Q: What is the target?

A: It is a DUF397 domain-containing protein from Thermomonosporaceae, or possibly one domain of it.

Q: The target sequence is: MKNARTAELERDFPAWMVWVSRQGACWGAVRRDPKSNLTPTVIADSEDELRAALAVQPSGGELSR

The starting design, an 82-residue minibinder, is: SNYGLSEEELREVEEIAEKGIEAFKKALRKQGIPFSENSPLFEAYVEGLYELLKQKFAKGKIEEIEEAIDYFNKNWVKIFAQ

Structure prediction before any mutation:
């Protein structure tokens, strides 16, 4: 599902689509333009864990503005 | 990575993955979105699905899998649709 917290993550990490499960127990991100040499998906147990995992990912950059 | 999962756990992951992939393909067909199972994009989807499942098994969070796949597949449909 999408909410204000997933939207904030997408603003901070525009190369990713972010989702969270209904109960908030599973957070995920999918790279909008998957590349064969970059991980396409990040899964985490919390917003903070997902944010930290996205922060170390290569941006992929070409689809951002 | 297999996160230290046993061969039995990996077999369970594969069985669940097959069902998730079939549901995903059905969703793409229902929306008229073309795809090839041999494409790099589909391989990226499968890689992500296996990562999700292996993490849930490794953390003992099997009860979260059904809903997690549902959201995961819905977001990947959007990637295929672009």
């Amino acid at each position: 599902m999408k909410n204000a917290r997933t939207a904030e993550l997408e603003r901070d990490f525009p190369a990713w689509m972010v989702w969270v499960s209904r109960q908030g127990a599973c957070w995920g991100a999918v790279r909008r333009d998957p590349k064969s040499n970059l991980t396409p998906t990040v899964i985490a147990d919390s917003e903070d864990e997902l944010r930290a995992a996205l922060a170390v990912q290569p941006s992929g950059g070409e689809l951002s503005r | 990575s297999n996160y230290g999962l046993s061969e039995e756990e990996l077999r369970e992951v594969e069985e669940i993955a097959e069902k998730g992939i079939e549901a995903f393909k059905k969703a793409l067909r229902k929306q008229g979105i073309p795809f090839s199972e041999n494409s790099p994009l589909f391989e990226a989807y499968v890689e992500g699905l296996y990562e999700l499942l292996k993490q849930k098994f490794a953390k003992g969070k099997i009860e979260e899998i059904e809903e997690a796949i549902d959201y995961f597949n819905k977001n990947w449909v959007k990637i295929f649709a672009q």

Where do they meet?

A: The binder's second and third helices lie against target strands carrying M17, W19, V30, T41 and I43. Nearby target loops present R22, C26, P34, P40 and D45, and a helix adds E49. All structures and outcomes here are model predictions, untested by experiment.

Q: The starting design is the current lead. True or false: the K61L variant would outperform it.

A: False, it is predicted to bind far worse. Binder K61, in the loop between those helices, forms a salt bridge with target D45. Leucine cannot pair with that charge, a likely cause, though the variant has no reliable pose to inspect.

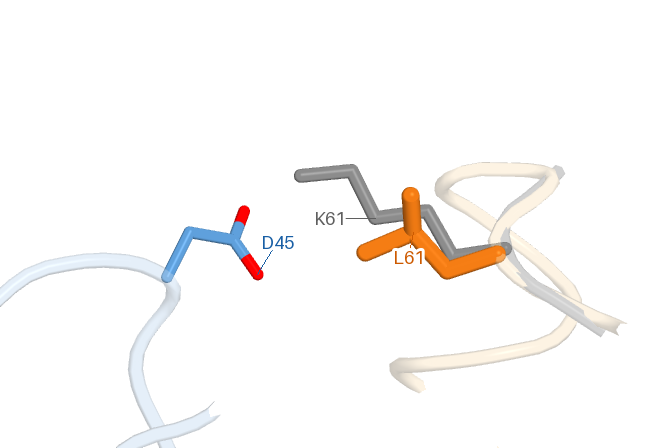
K61L overlaid on the earlier pose near target D45, with the old side chain gray, the new one orange and the target blue. Here and below, any dashes link polar atoms that lie close in one sampled model; the discussion ignores those that don't recur across predictions.

Q: Imagine the current lead with only L41W changed. How would its affinity compare?

A: Predicted affinity is much lower. Binder L41, in helix 2, rests against target P34. With tryptophan the binder cannot be placed confidently; the large ring may not fit there.

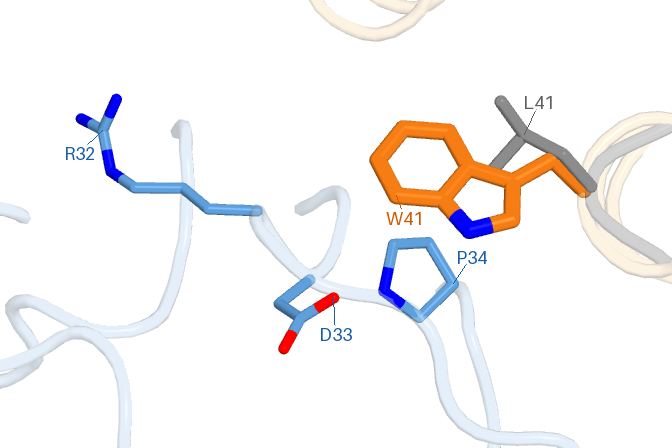
L41W overlaid on the earlier pose, with target R32, D33 and P34.

Q: Is K59S expected to increase affinity?

A: No, a decrease is expected. Binder K59, in helix 2, forms salt bridges with target D45 and E49. Short, neutral serine keeps no lasting contact and the binder sits differently, suggesting that the bridges help position it.

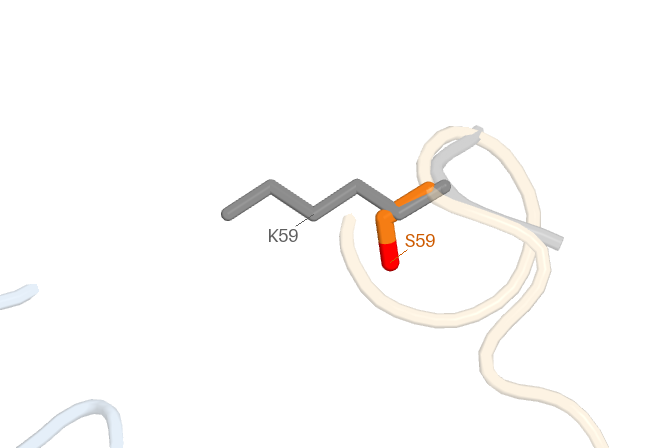
K59S, with the old binder overlaid on the new pose.

Q: Does K56L give the target a stronger partner?

A: Yes, a far stronger one is predicted, and it becomes the current lead. Binder K56, in helix 2, touches target C26 and pairs with D45, whereas leucine lies against target I43. Elsewhere, the binder's G48 backbone gains a hydrogen bond to target T41, and binder E51 meets target P40 and T41, while binder L41, A44 and E47 lose proline contacts. Matching two hydrophobic side chains, with this resettling, seems worth more than the salt bridge.

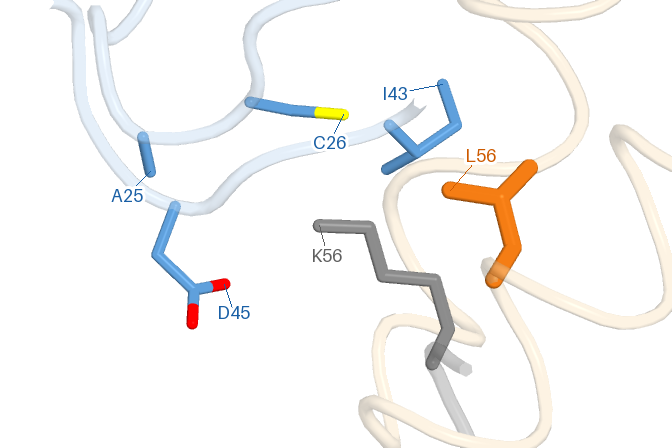
K56L with target A25, C26, I43 and D45.

Q: True or false: adding K59V would outperform the current lead.

A: False, modelled binding is far weaker. Binder K59 now lies along target I43 while bridging to D45 and E49. Valine only grazes I43, and the binder's G48 hydrogen bond disappears too. A small hydrophobic group apparently cannot replace lysine's reach and charge.

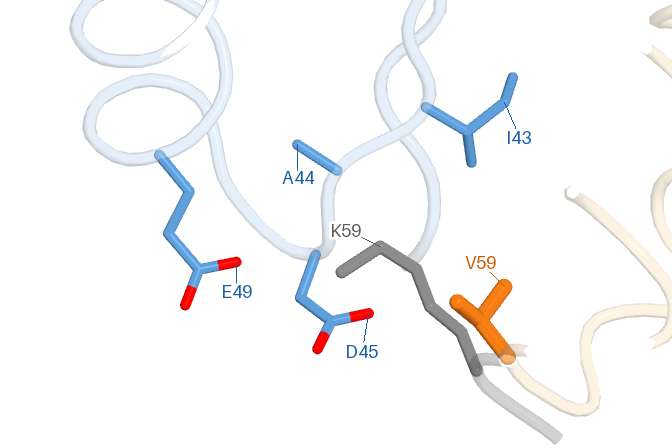
K59V with target I43, D45 and E49.

Q: Suppose the only mutation to the current lead is K78M. How does affinity compare?

A: It is predicted to be lower. At this position in helix 3, lysine and methionine both just brush target M17, so the contacts do not explain the loss.

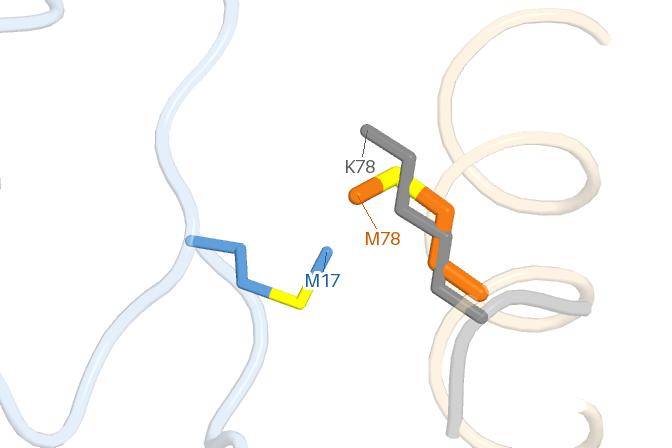
K78M with target M17.

Q: Should L56F raise affinity?

A: No, a large decrease is expected. Phenylalanine keeps leucine's contact with target I43 and adds C26, but binder G48 and E51 lose their contacts with target T41, and binder A44 leaves target P34. The bulkier ring may nudge helix 2 out of place.

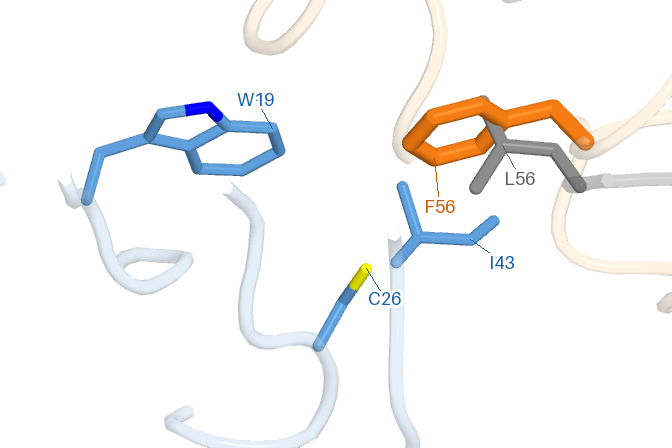
L56F with target W19, C26 and I43.

Q: Would E51D make a stronger partner than the current lead?

A: No, a roughly equivalent one is predicted, so E51 stays. This helix 2 glutamate touches target P40 and T41. The shorter aspartate still touches P40 and hydrogen-bonds to T41. Contacts gained and lost elsewhere appear to balance out.

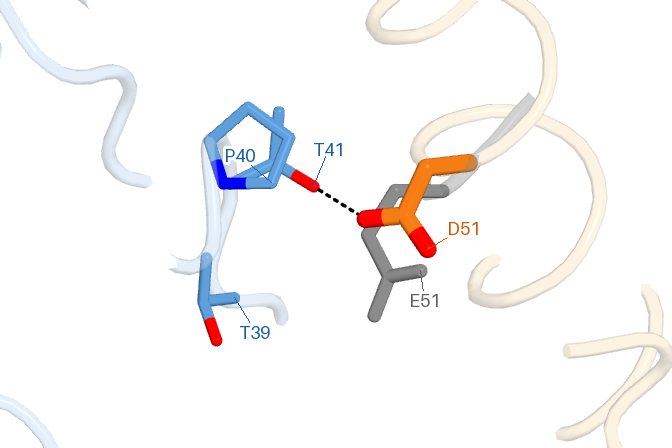
E51D with target T39, P40 and T41.

Q: True or false: the Q55V variant would bind better than the current lead.

A: False, it is predicted to bind much worse. Binder Q55, in helix 2, hydrogen-bonds to the target backbone at T41 and I43. Valine still touches I43, but its side chain cannot make those bonds, and binder L56 loses its contact with target I43. Glutamine probably fastens the helix to this strand.

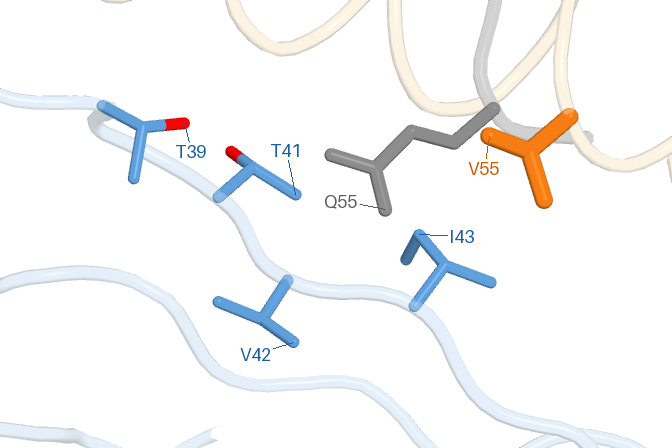
Q55V with target T41, V42 and I43.

Q: Picture the current lead with K59E. What happens to affinity?

A: Computed affinity falls sharply. The salt bridges to target D45 and E49 vanish, glutamate finds no stable contact, and the pose changes. Repulsion from those two acids plausibly adds to the cost of losing lysine.

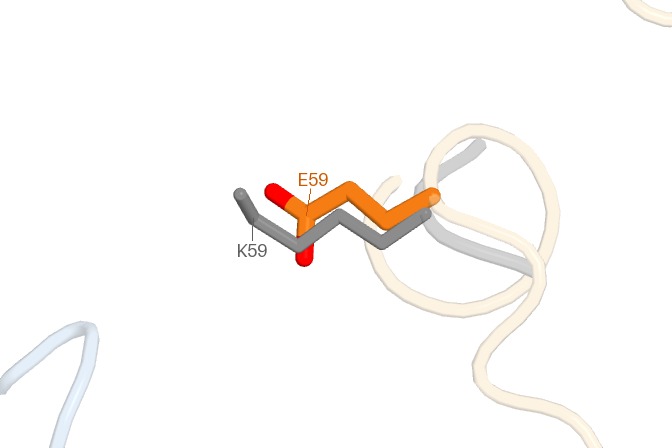
K59E, with the old binder overlaid on the new pose.

Q: Is W76Y expected to increase affinity?

A: Yes, an increase is expected, and this variant, which retains K56L, becomes the current lead. In helix 3, both rings lie against target V30 and P34. With tyrosine, binder A68 reaches target W19 and binder N75 reaches target V30, although the binder's G48 hydrogen bond goes and its L52 leaves target W19 and T41. The smaller ring may let helix 3 settle closer.

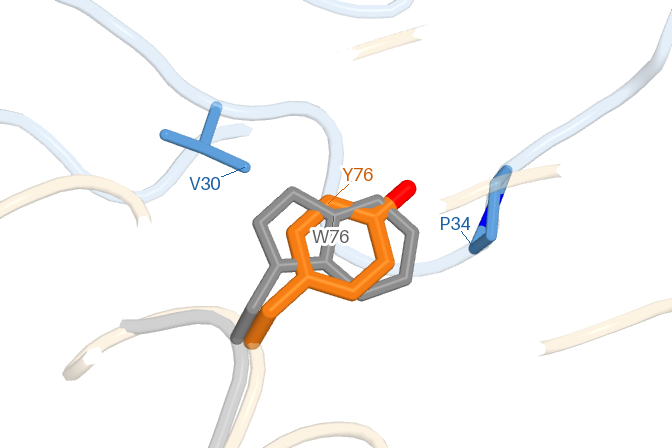
W76Y with target V30 and P34.

Q: Does adding K59N give the target a stronger partner?

A: No, a much weaker one is predicted. Asparagine only skims target I43 and loses lysine's bridges to D45 and E49. Polarity alone seems insufficient.

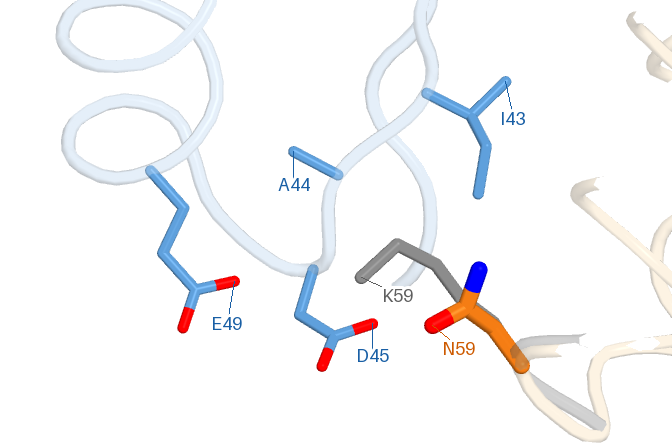
K59N with target I43, D45 and E49.

Q: True or false: K59V would improve on the current lead now that it carries W76Y.

A: False, it is predicted to underperform. Valine again gives up both salt bridges and hardly reaches target I43, which also loses contact with binder L52.

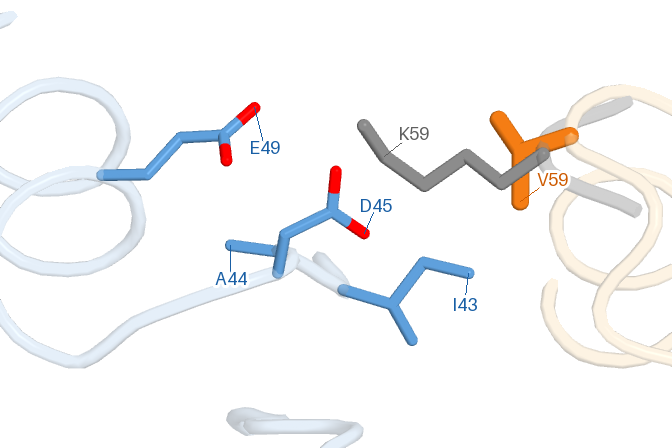
K59V in the binder carrying W76Y, with target I43, D45 and E49.

Q: Imagine a variant differing from the current lead only by Y71I. How does it compare?

A: Predicted affinity is roughly unchanged, and Y71 stays. This helix 3 tyrosine touches target M1 and W19 and hydrogen-bonds to the M1 backbone. Isoleucine keeps only the W19 contact, suggesting that the interactions with M1 contribute little.

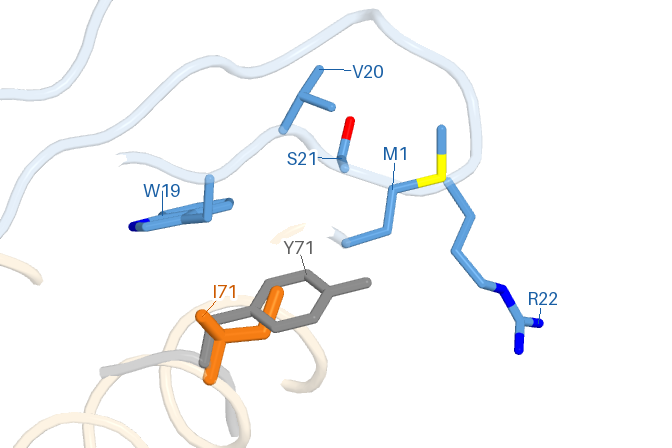
Y71I with target M1, W19 and S21.

Q: Should Q55E raise affinity?

A: No, a large decrease is expected. Glutamine's bonds to the target backbone at T41 and I43 are lost. In a different pose, glutamate pairs with target K2 and R32, touches M17 and lies near the like-charged E10. Glutamate has nearly the same shape but lacks the amide's hydrogen-bond donor, which the original pose probably needs.

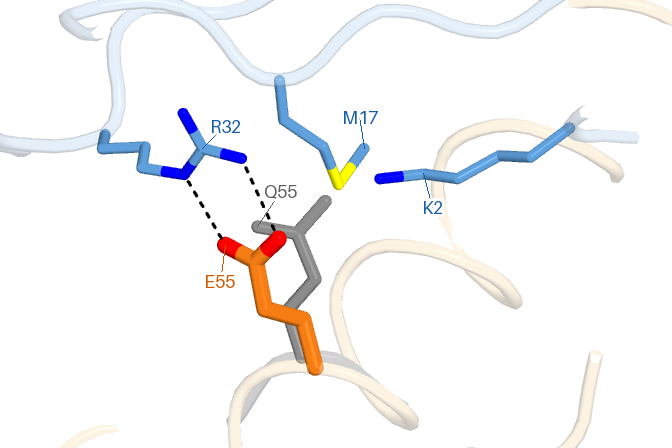
Q55E with target K2, M17 and R32, the old binder overlaid on the new pose.

Q: Would K59S make the current lead a stronger partner?

A: No, a far weaker one is predicted. Serine makes only glancing contact with target I43 and forms neither of lysine's bridges to D45 and E49, again pointing to a need for length and positive charge.

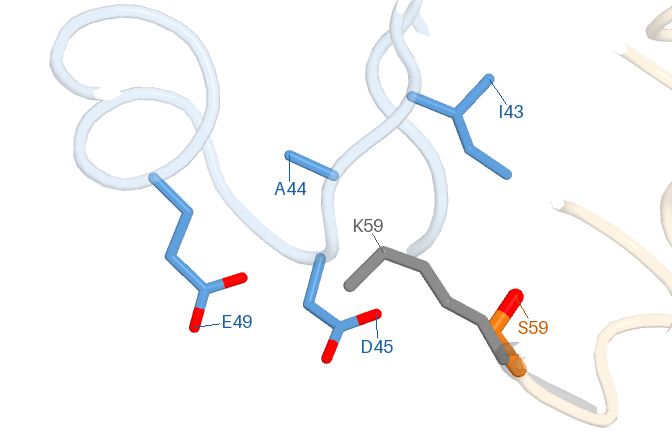
K59S with target I43, D45 and E49.

Q: Which design is best overall?

A: The one carrying K56L and W76Y, which is predicted to bind far better than the start. Its sequence is: SNYGLSEEELREVEEIAEKGIEAFKKALRKQGIPFSENSPLFEAYVEGLYELLKQLFAKGKIEEIEEAIDYFNKNYVKIFAQ

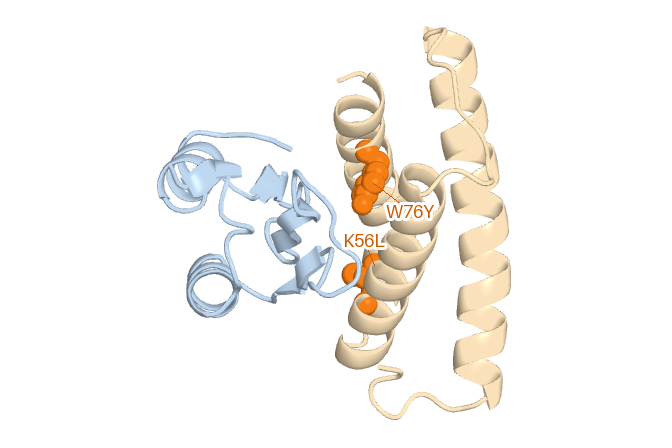
The final complex, with the target pale blue, the binder pale orange and the K56L and W76Y side chains as orange spheres.

Q: What does this target want from a binder?

A: The predictions favor hydrophobic side chains of fitting size on the target's strands, flanked by specific polar anchors. At binder position 56, leucine against target I43 is preferred to lysine or phenylalanine. At 76, tyrosine against target V30 and P34 is preferred to tryptophan. The anchors are binder Q55, bonding to the target backbone, and binder K59 and K61, facing the target's acidic patch of D45 and E49. Binder positions 51 and 71 are more forgiving, accepting aspartate and isoleucine respectively.

The predictions disfavor large rings at binder positions 41 and 56, losing the amide at 55, removing the positive charge at 59 or 61 and, for unclear reasons, methionine at 78.